The target was a glutaredoxin domain-containing protein from Chytridiomycota incertae sedis.

Target sequence: MASAEVQKIVKDLINSNKVVVFSKSYCPYCKATKQLLTSLKIQFALLELDQVSNGSSIQDYIEELTGQRTVPNTFINGKSIGGNDKLQALNSSGQLTKLLQD

Starting nanobody, numbered sequentially along the chain: QVQLQESGGGLVQAGGSLRLSCAASERTSSIYSMGWFRQGPGKEREFAAAIILRYGLLYYADSVKGRFTISRDNDKNTVYLQMNSLKPDDTAVYYCAAGENKVSLIETSESNYDYWGQGTQVTVSS

Predicted starting complex, target first:
């Protein structure tokens, strides 16, 4: 069960930022997600879970919220859209642009 | 413009503790992050610790994890660095930094910080 502090951090992040990426700095799929968003000039908040002191607790809570423990985990408009493969698919179909216009 | 004032540096024996303070000017709403960097003799300046003020997210360099704690006053633009179990390798000039950039939340890079203090010397003797 995630602490009140961890819950507040995650909820504030995903509700205050249109796009949030939960990531680990050494992960190739995380790198691909960041590269895609950067190439599209999309602003996003980035949390590198391997670099923040309560990163494992945050990852646990994100798994509780979404059912996904793996990174990357991208949130758009406060809702998880999943990992790199899902983000790439949304981009290829043109639906990523529509989500960002909401 | 934000001005940063460090205090609390000094001479301390190995194993000892020291608490650094950094006060920012009254432009609280524009500051997103505050942190500490350090530059040892003959070394490049390196990241030590940081806090994202809105979220209370805490970042530490591996070399200081478990020994240093960054914190802030709720009512002031002041951050602290509590340094415990100090080692001679912790000898450095410690710089306070503050950033307004919200885009890259979580970087330990100097490029995320817009304002810098003059530094305070910490010397750890054996």
């Amino acid at each position: 069960m995630a602490s009140a502090e961890v819950q507040k951090i995650v909820k504030d992040l995903i509700n205050s930022n249109k796009v949030v990426v939960f990531s680990k700095s050494y992960c190739p799929y995380c790198k691909a997600t960041k590269q895609l968003l950067t190439s599209l000039k999309i602003q996003f908040a980035l949390l590198e879970l391997d670099q923040v002191s309560n990163g494992s607790s945050i990852q646990d809570y994100i798994e509780e919220l979404t059912g996904q423990r793996t990174v990357p985990n991208t949130f758009i408009n406060g809702k998880s859209i999943g990992g790199n493969d899902k983000l790439q698919a949304l981009n290829s179909s043109g639906q990523l642009t529509k989500l960002l216009q909401d | 413009q934000v001005q940063l004032q460090e205090s609390g540096g000094g001479l301390v024996q190995a194993g000892g503790s020291l608490r650094l303070s950094c006060a920012a000017s009254e432009r609280t709403s524009s500051i997103y992050s505050m942190g500490w960097f350090r530059q040892g003799p003959g070394k490049e300046r390196e990241f030590a610790a940081a806090i994202i003020l809105r979220y209370g997210l805490l970042y530490y360099a591996d070399s200081v994890k478990g020994r240093f704690t960054i914190s802030r006053d709720n009512d002031k633009n002041t951050v602290y660095l509590q340094m415990n179990s100090l080692k001679p390798d912790d000898t450095a000039v410690y710089y306070c930094a503050a950033g307004e950039n919200k885009v890259s939340l979580i970087e330990t890079s100097e490029s995320n910080y817009d304002y810098w203090g003059q530094g305070t010397q910490v010397t750890v003797s054996s």

All structures and outcomes described here came from computational predictions, not measurements.

The first mutant combined Y55F, L57Y, Y59H and I106M, and its predicted binding was weaker than that of the starting template. In the template's CDR2, Y55 lay against target D12 and L13 and hydrogen-bonded to N17, L57 met target I9, L47 and V52, and Y59 covered target Q51 and V52. In CDR3, I106 rested on target L46. The mutant could not be placed reliably, so the missing hydroxyl at 55 and the extra bulk at 57 were only possible causes.

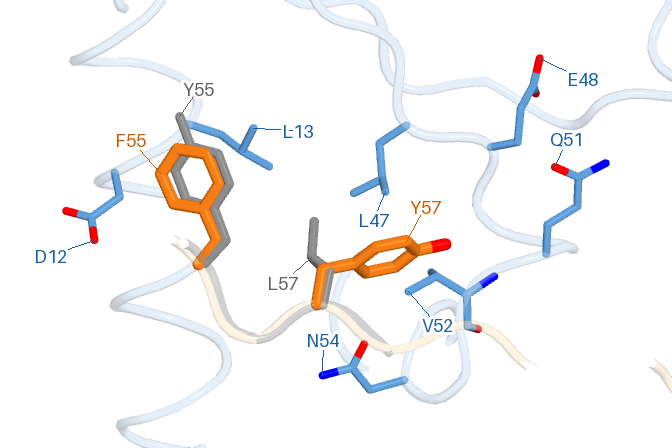
L57Y and Y55F overlaid on the template's pose near target D12, L13, L47 and V52, with old side chains gray, new ones orange and target residues blue. In every panel, a dashed line is a polar contact in that particular model; the text follows the consensus of the predictions, so the two can differ.

With Y55I, L58H, V103W and I106Y, the modelled interface deteriorated. Binder L58 had formed backbone hydrogen bonds with target S53, while V103 in CDR3 had only grazed target Q43, F44 and A45. No dependable binding mode emerged to show whether the larger CDR3 rings could fit.

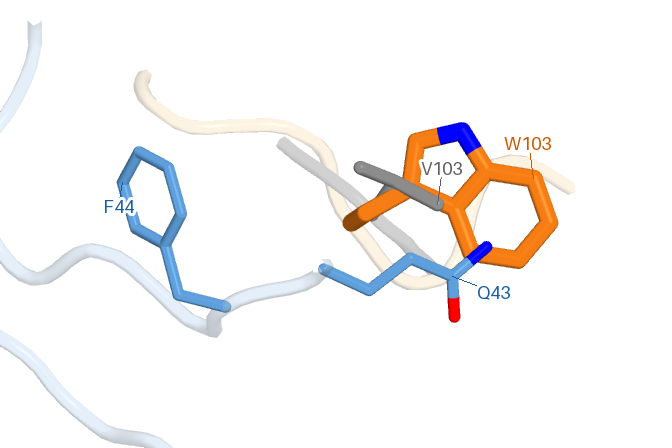
V103W superimposed on the template's pose beside target Q43 and F44.

Y55H, Y59F and L105R were together computed to be unfavorable. The mutant's placement was uncertain, but histidine may have fallen short of target N17, and arginine brought a charge where L105 had brushed the hydrophobic target residues L13 and L46.

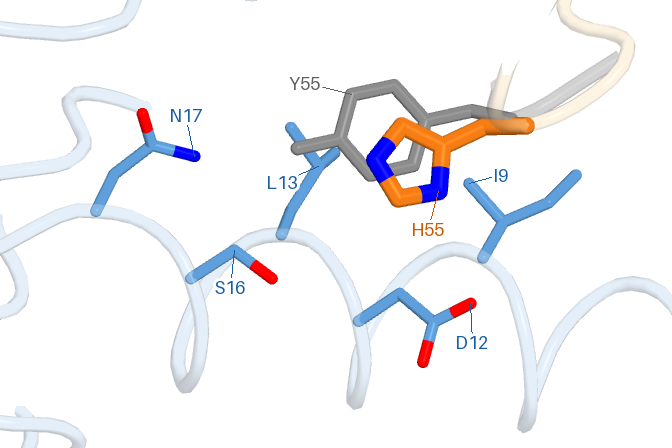
Y55H overlaid on the template's pose among target D12, L13 and N17.

The next mutant, Y55L, L58I, Y59G and I106V, was expected to reduce affinity. It removed the tyrosine rings that had covered the target's D12/L13 and Q51/V52 patches. Losing that packing was a plausible cause, although the complex was too uncertain to confirm it.

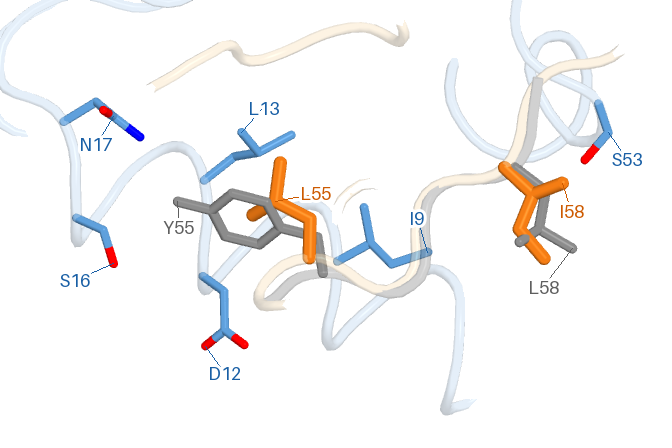
Y55L and L58I set onto the template's pose, with target D12, L13, N17 and S53.

V103Y, I106V, E107L and N112Y, all in CDR3, left predicted binding about the same, and the template was kept. The larger Y103 settled against target Q43 and F44, whereas the shorter V106 lost hold of target L46. Binder positions 107 and 112 made no lasting contact before or after. Elsewhere, Y55 lost its bond to target N17, L58 lost part of its bonding to target S53, and framework Y60 left that serine. The gains and losses may have cancelled.

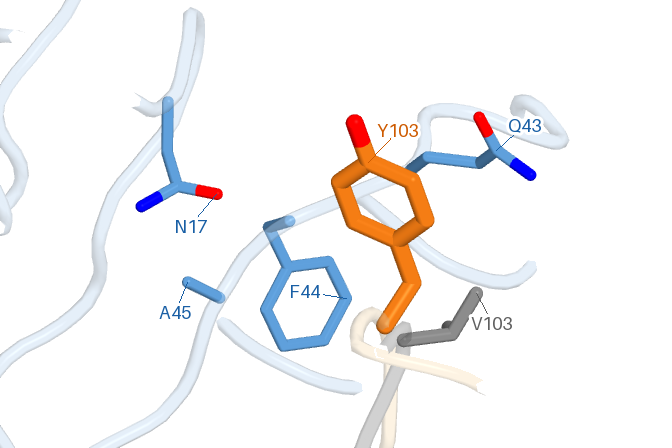
V103Y beside target N17, Q43, F44 and A45.

Predicted binding was weaker for R54F, L58H and L105V. In CDR2, R54 had donated a hydrogen bond to target S16, which a phenylalanine side chain could not do, and valine shortened a residue already at the limit of its reach to target L13 and L46. Without a reliable complex, no single edit could be blamed.

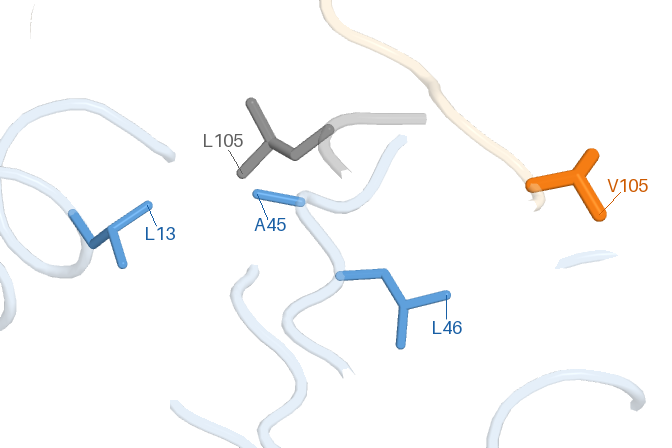
L105V overlaid on the template's pose near target L13, A45 and L46.

K102P, L105P, I106L and E107P made the modelled interface deteriorate. Of the replaced residues, only I106 had been firmly in contact, against target L46. The mutant found no settled position, perhaps because three prolines restricted the CDR3 backbone too severely.

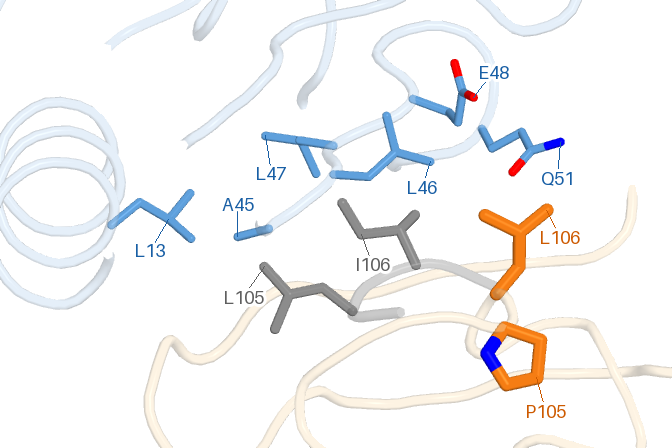
I106L and L105P on the template's pose, with target L13, A45, L46 and Q51.

With V103Y, I106V, T108I and S109E, the modelled interface improved greatly, and this mutant became the template. Y103 again lay against target Q43 and F44, and I108 reached target Q51, which threonine had not engaged. V106 only skimmed target L46 and Q51, and position 109 stayed free. Binder S104 gained packing and a backbone hydrogen bond with target F44, while Y60 left target S53. Since V103Y and I106V had also appeared in a neutral mutant, the larger nonpolar surface of I108 was an attractive explanation, though that edit was not isolated.

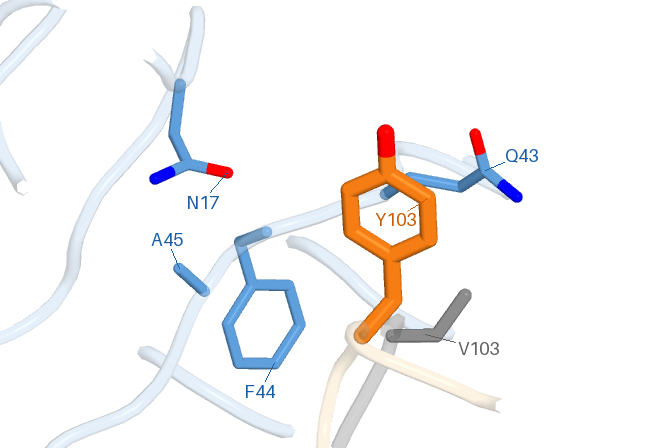
V103Y with target Q43, F44, A45 and N17.

S29D, I52S, E107L and N112Q were expected to enhance affinity substantially, and all were carried into the template. None of these positions, spread over the three CDRs, held a steady target contact before or after. Binder Y60 returned to target S53, but R54 lost a salt bridge to target D12 and its bond to S16, and Y103 eased off target F44. The contacts did not explain the gain; an effect on loop shape was possible.

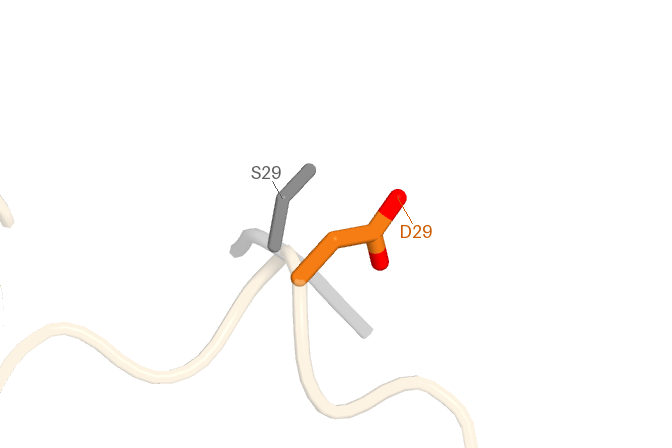
S29D in CDR1, with no target residue near enough to show.

The combination of L58V, L105Q, V106N and I108L was computed to be strongly unfavorable. V58 kept the main-chain pairing with target S53 but lost the additional bond to it. V106 had been resting on target L46 in this template, and the polar N106 gave that up. Q105 preserved packing on target L46 and added a bond to the F44 backbone, L108 still met target Q51, and Y103 regained target F44. The new contacts apparently could not offset the losses at 58 and 106 or the altered shape at 108.

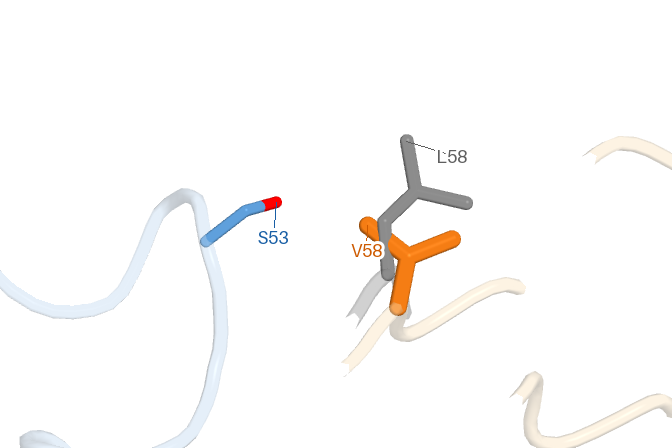
L58V next to target S53.

For S52T, N101D and I108T, predicted binding was much weaker. Binder positions 52 and 101 remained out of steady contact, while the smaller, more polar T108 kept only a glancing touch on target Q51. That loss was the most visible explanation, and the return of binder R54's bond to target S16 did not compensate.

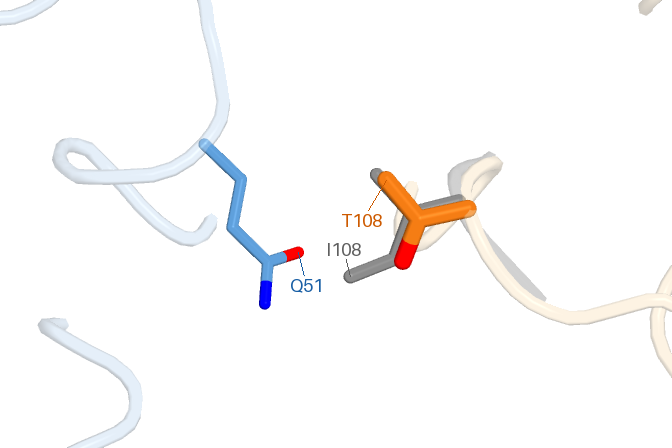
I108T beside target Q51.

Y55K, L58S, Y103N and V106N caused the modelled interface to deteriorate sharply. Polar or charged residues replaced the side chains covering target D12 and L13 (Y55), Q43 (Y103) and L46 (V106). No trustworthy arrangement was found, consistent with the removal of so much aromatic and aliphatic surface at once.

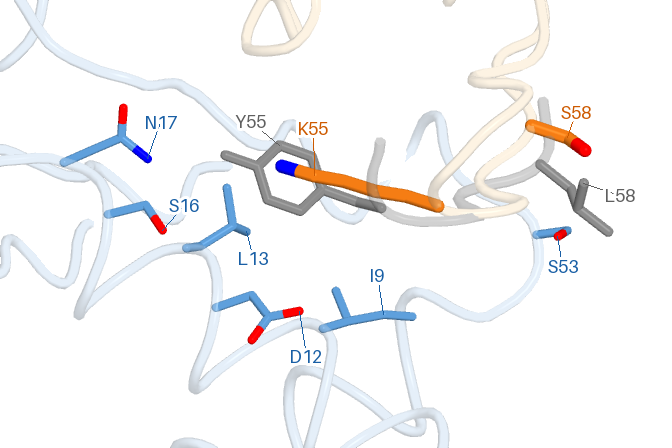
Y55K and L58S with target D12, L13, N17 and S53.

E100L, K102P and S104N were computed to be favorable, and this mutant took over as the template. None of these CDR3 residues engaged the target steadily before or after, the earlier S104 contact having already faded. The only contact change was that binder Y60 left target S53, which did not account for the gain. Proline may have helped to set the loop's shape here, although K102P had also been part of the unfavorable three-proline mutant.

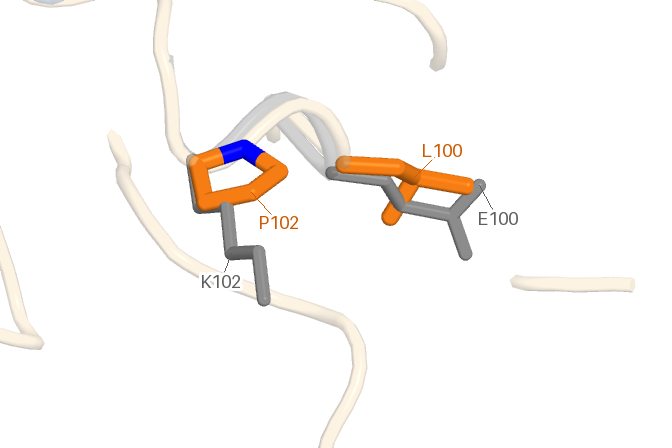
E100L and K102P in CDR3, with no target residue within drawing range.

L58V, Y59K and V106P were expected to reduce affinity severely. In the template, these positions had bonded to target S53, covered target Q51 and V52, and rested on target L46, respectively. The mutant's docking was unresolved, but a flexible lysine was probably a poor substitute for the flat ring at 59, and proline may have distorted CDR3.

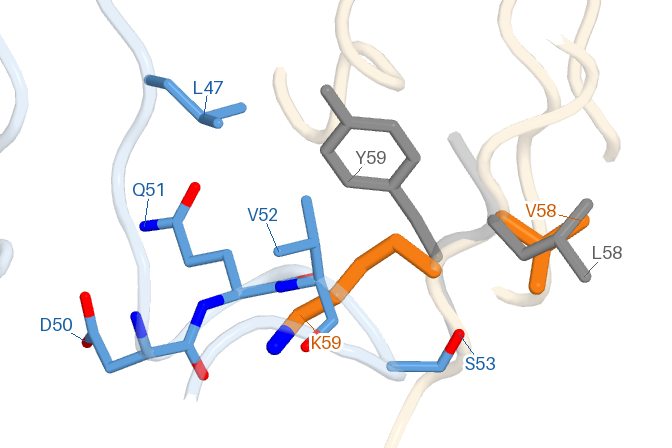
Y59K and L58V superimposed on the template's pose near target Q51, V52 and S53.

Y55M, L58Y and L105T gave far weaker predicted binding. M55 lay against target I9 and L13 but lost the tyrosine's contact with D12 and its bond to N17. Y58 kept the bonding to target S53, as suited an interaction made by the binder's backbone. Where L105 had lightly touched target L13, A45 and L46, T105 bonded to the L46 backbone and met L47. Meanwhile, binder L57 lost target L47, and Y103 lost target Q43. The new bond seemed a poor trade for the Y55 contacts and the surrounding packing.

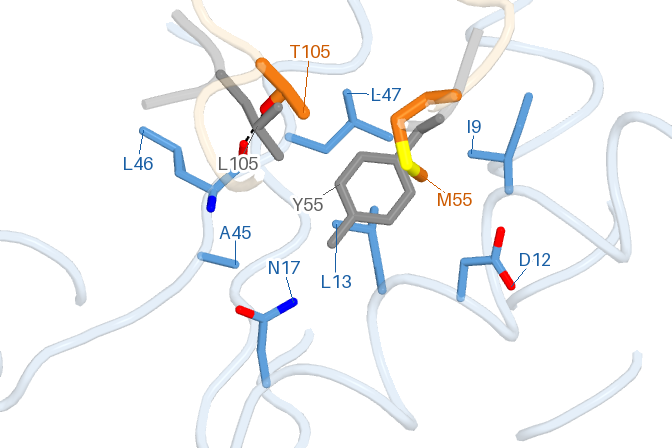
Y55M and L105T among target I9, D12, L13, N17, L46 and L47.

With T28S, S52T and I108T, the modelled interface deteriorated markedly. Binder positions 28 and 52 had no steady contacts either way, and T108 again barely reached target Q51. Contacts gained by binder R54, Y60 and L105, with target S16, S53 and L46 respectively, did not rescue it. The repeat pointed to I108, but I108T always came with S52T, so an indirect role for position 52 remained possible.

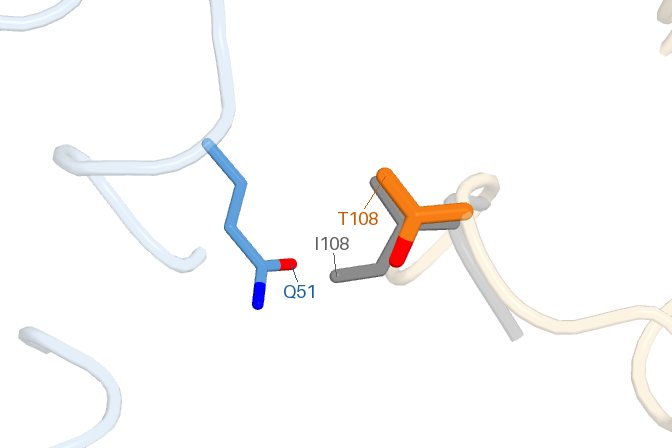
I108T and the neighboring target residue Q51.

The best design was the template that carried S29D, I52S, E100L, K102P, V103Y, S104N, I106V, E107L, T108I, S109E and N112Q. Its interface was modelled with confidence, and its predicted binding was far stronger than that of the starting nanobody.

Final sequence: QVQLQESGGGLVQAGGSLRLSCAASERTDSIYSMGWFRQGPGKEREFAAAISLRYGLLYYADSVKGRFTISRDNDKNTVYLQMNSLKPDDTAVYYCAAGLNPYNLVLIEESQYDYWGQGTQVTVSS

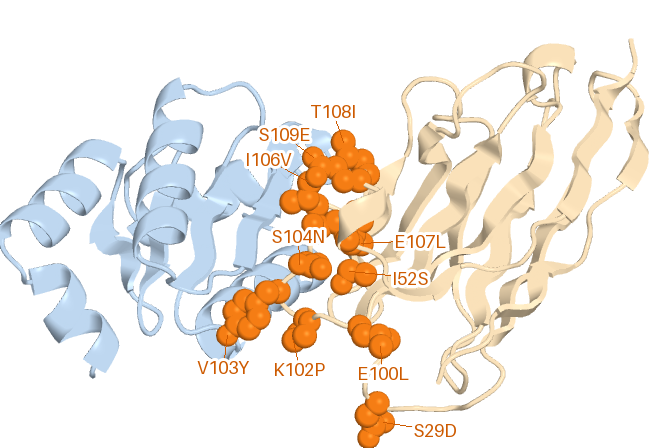
The whole final complex, with the target pale blue, the binder pale orange and side chains that differ from the start as orange spheres.

Against this target, the predictions favored keeping the original CDR2 contact surface. That meant a tyrosine at 55 to cover target D12 and L13 and bond to N17, a leucine at 57 against target I9 and L47, the L58 backbone paired with target S53, and a tyrosine at 59 over target Q51 and V52. In CDR3 they favored an aromatic residue at 103 over target Q43, F44 and A45, a compact aliphatic one at 106 on target L46, and isoleucine at 108 against target Q51. Loop positions away from the interface were also worth varying, since some sets of such edits strengthened predicted binding.

The predictions disfavored mutants that replaced binder Y55, L58, Y59 or L105, put polar residues at 106 or 108, or added several prolines to CDR3, and new hydrogen bonds did not make up for lost packing. Because every mutant carried several edits, these preferences were inferred from combinations and were not established for any single position.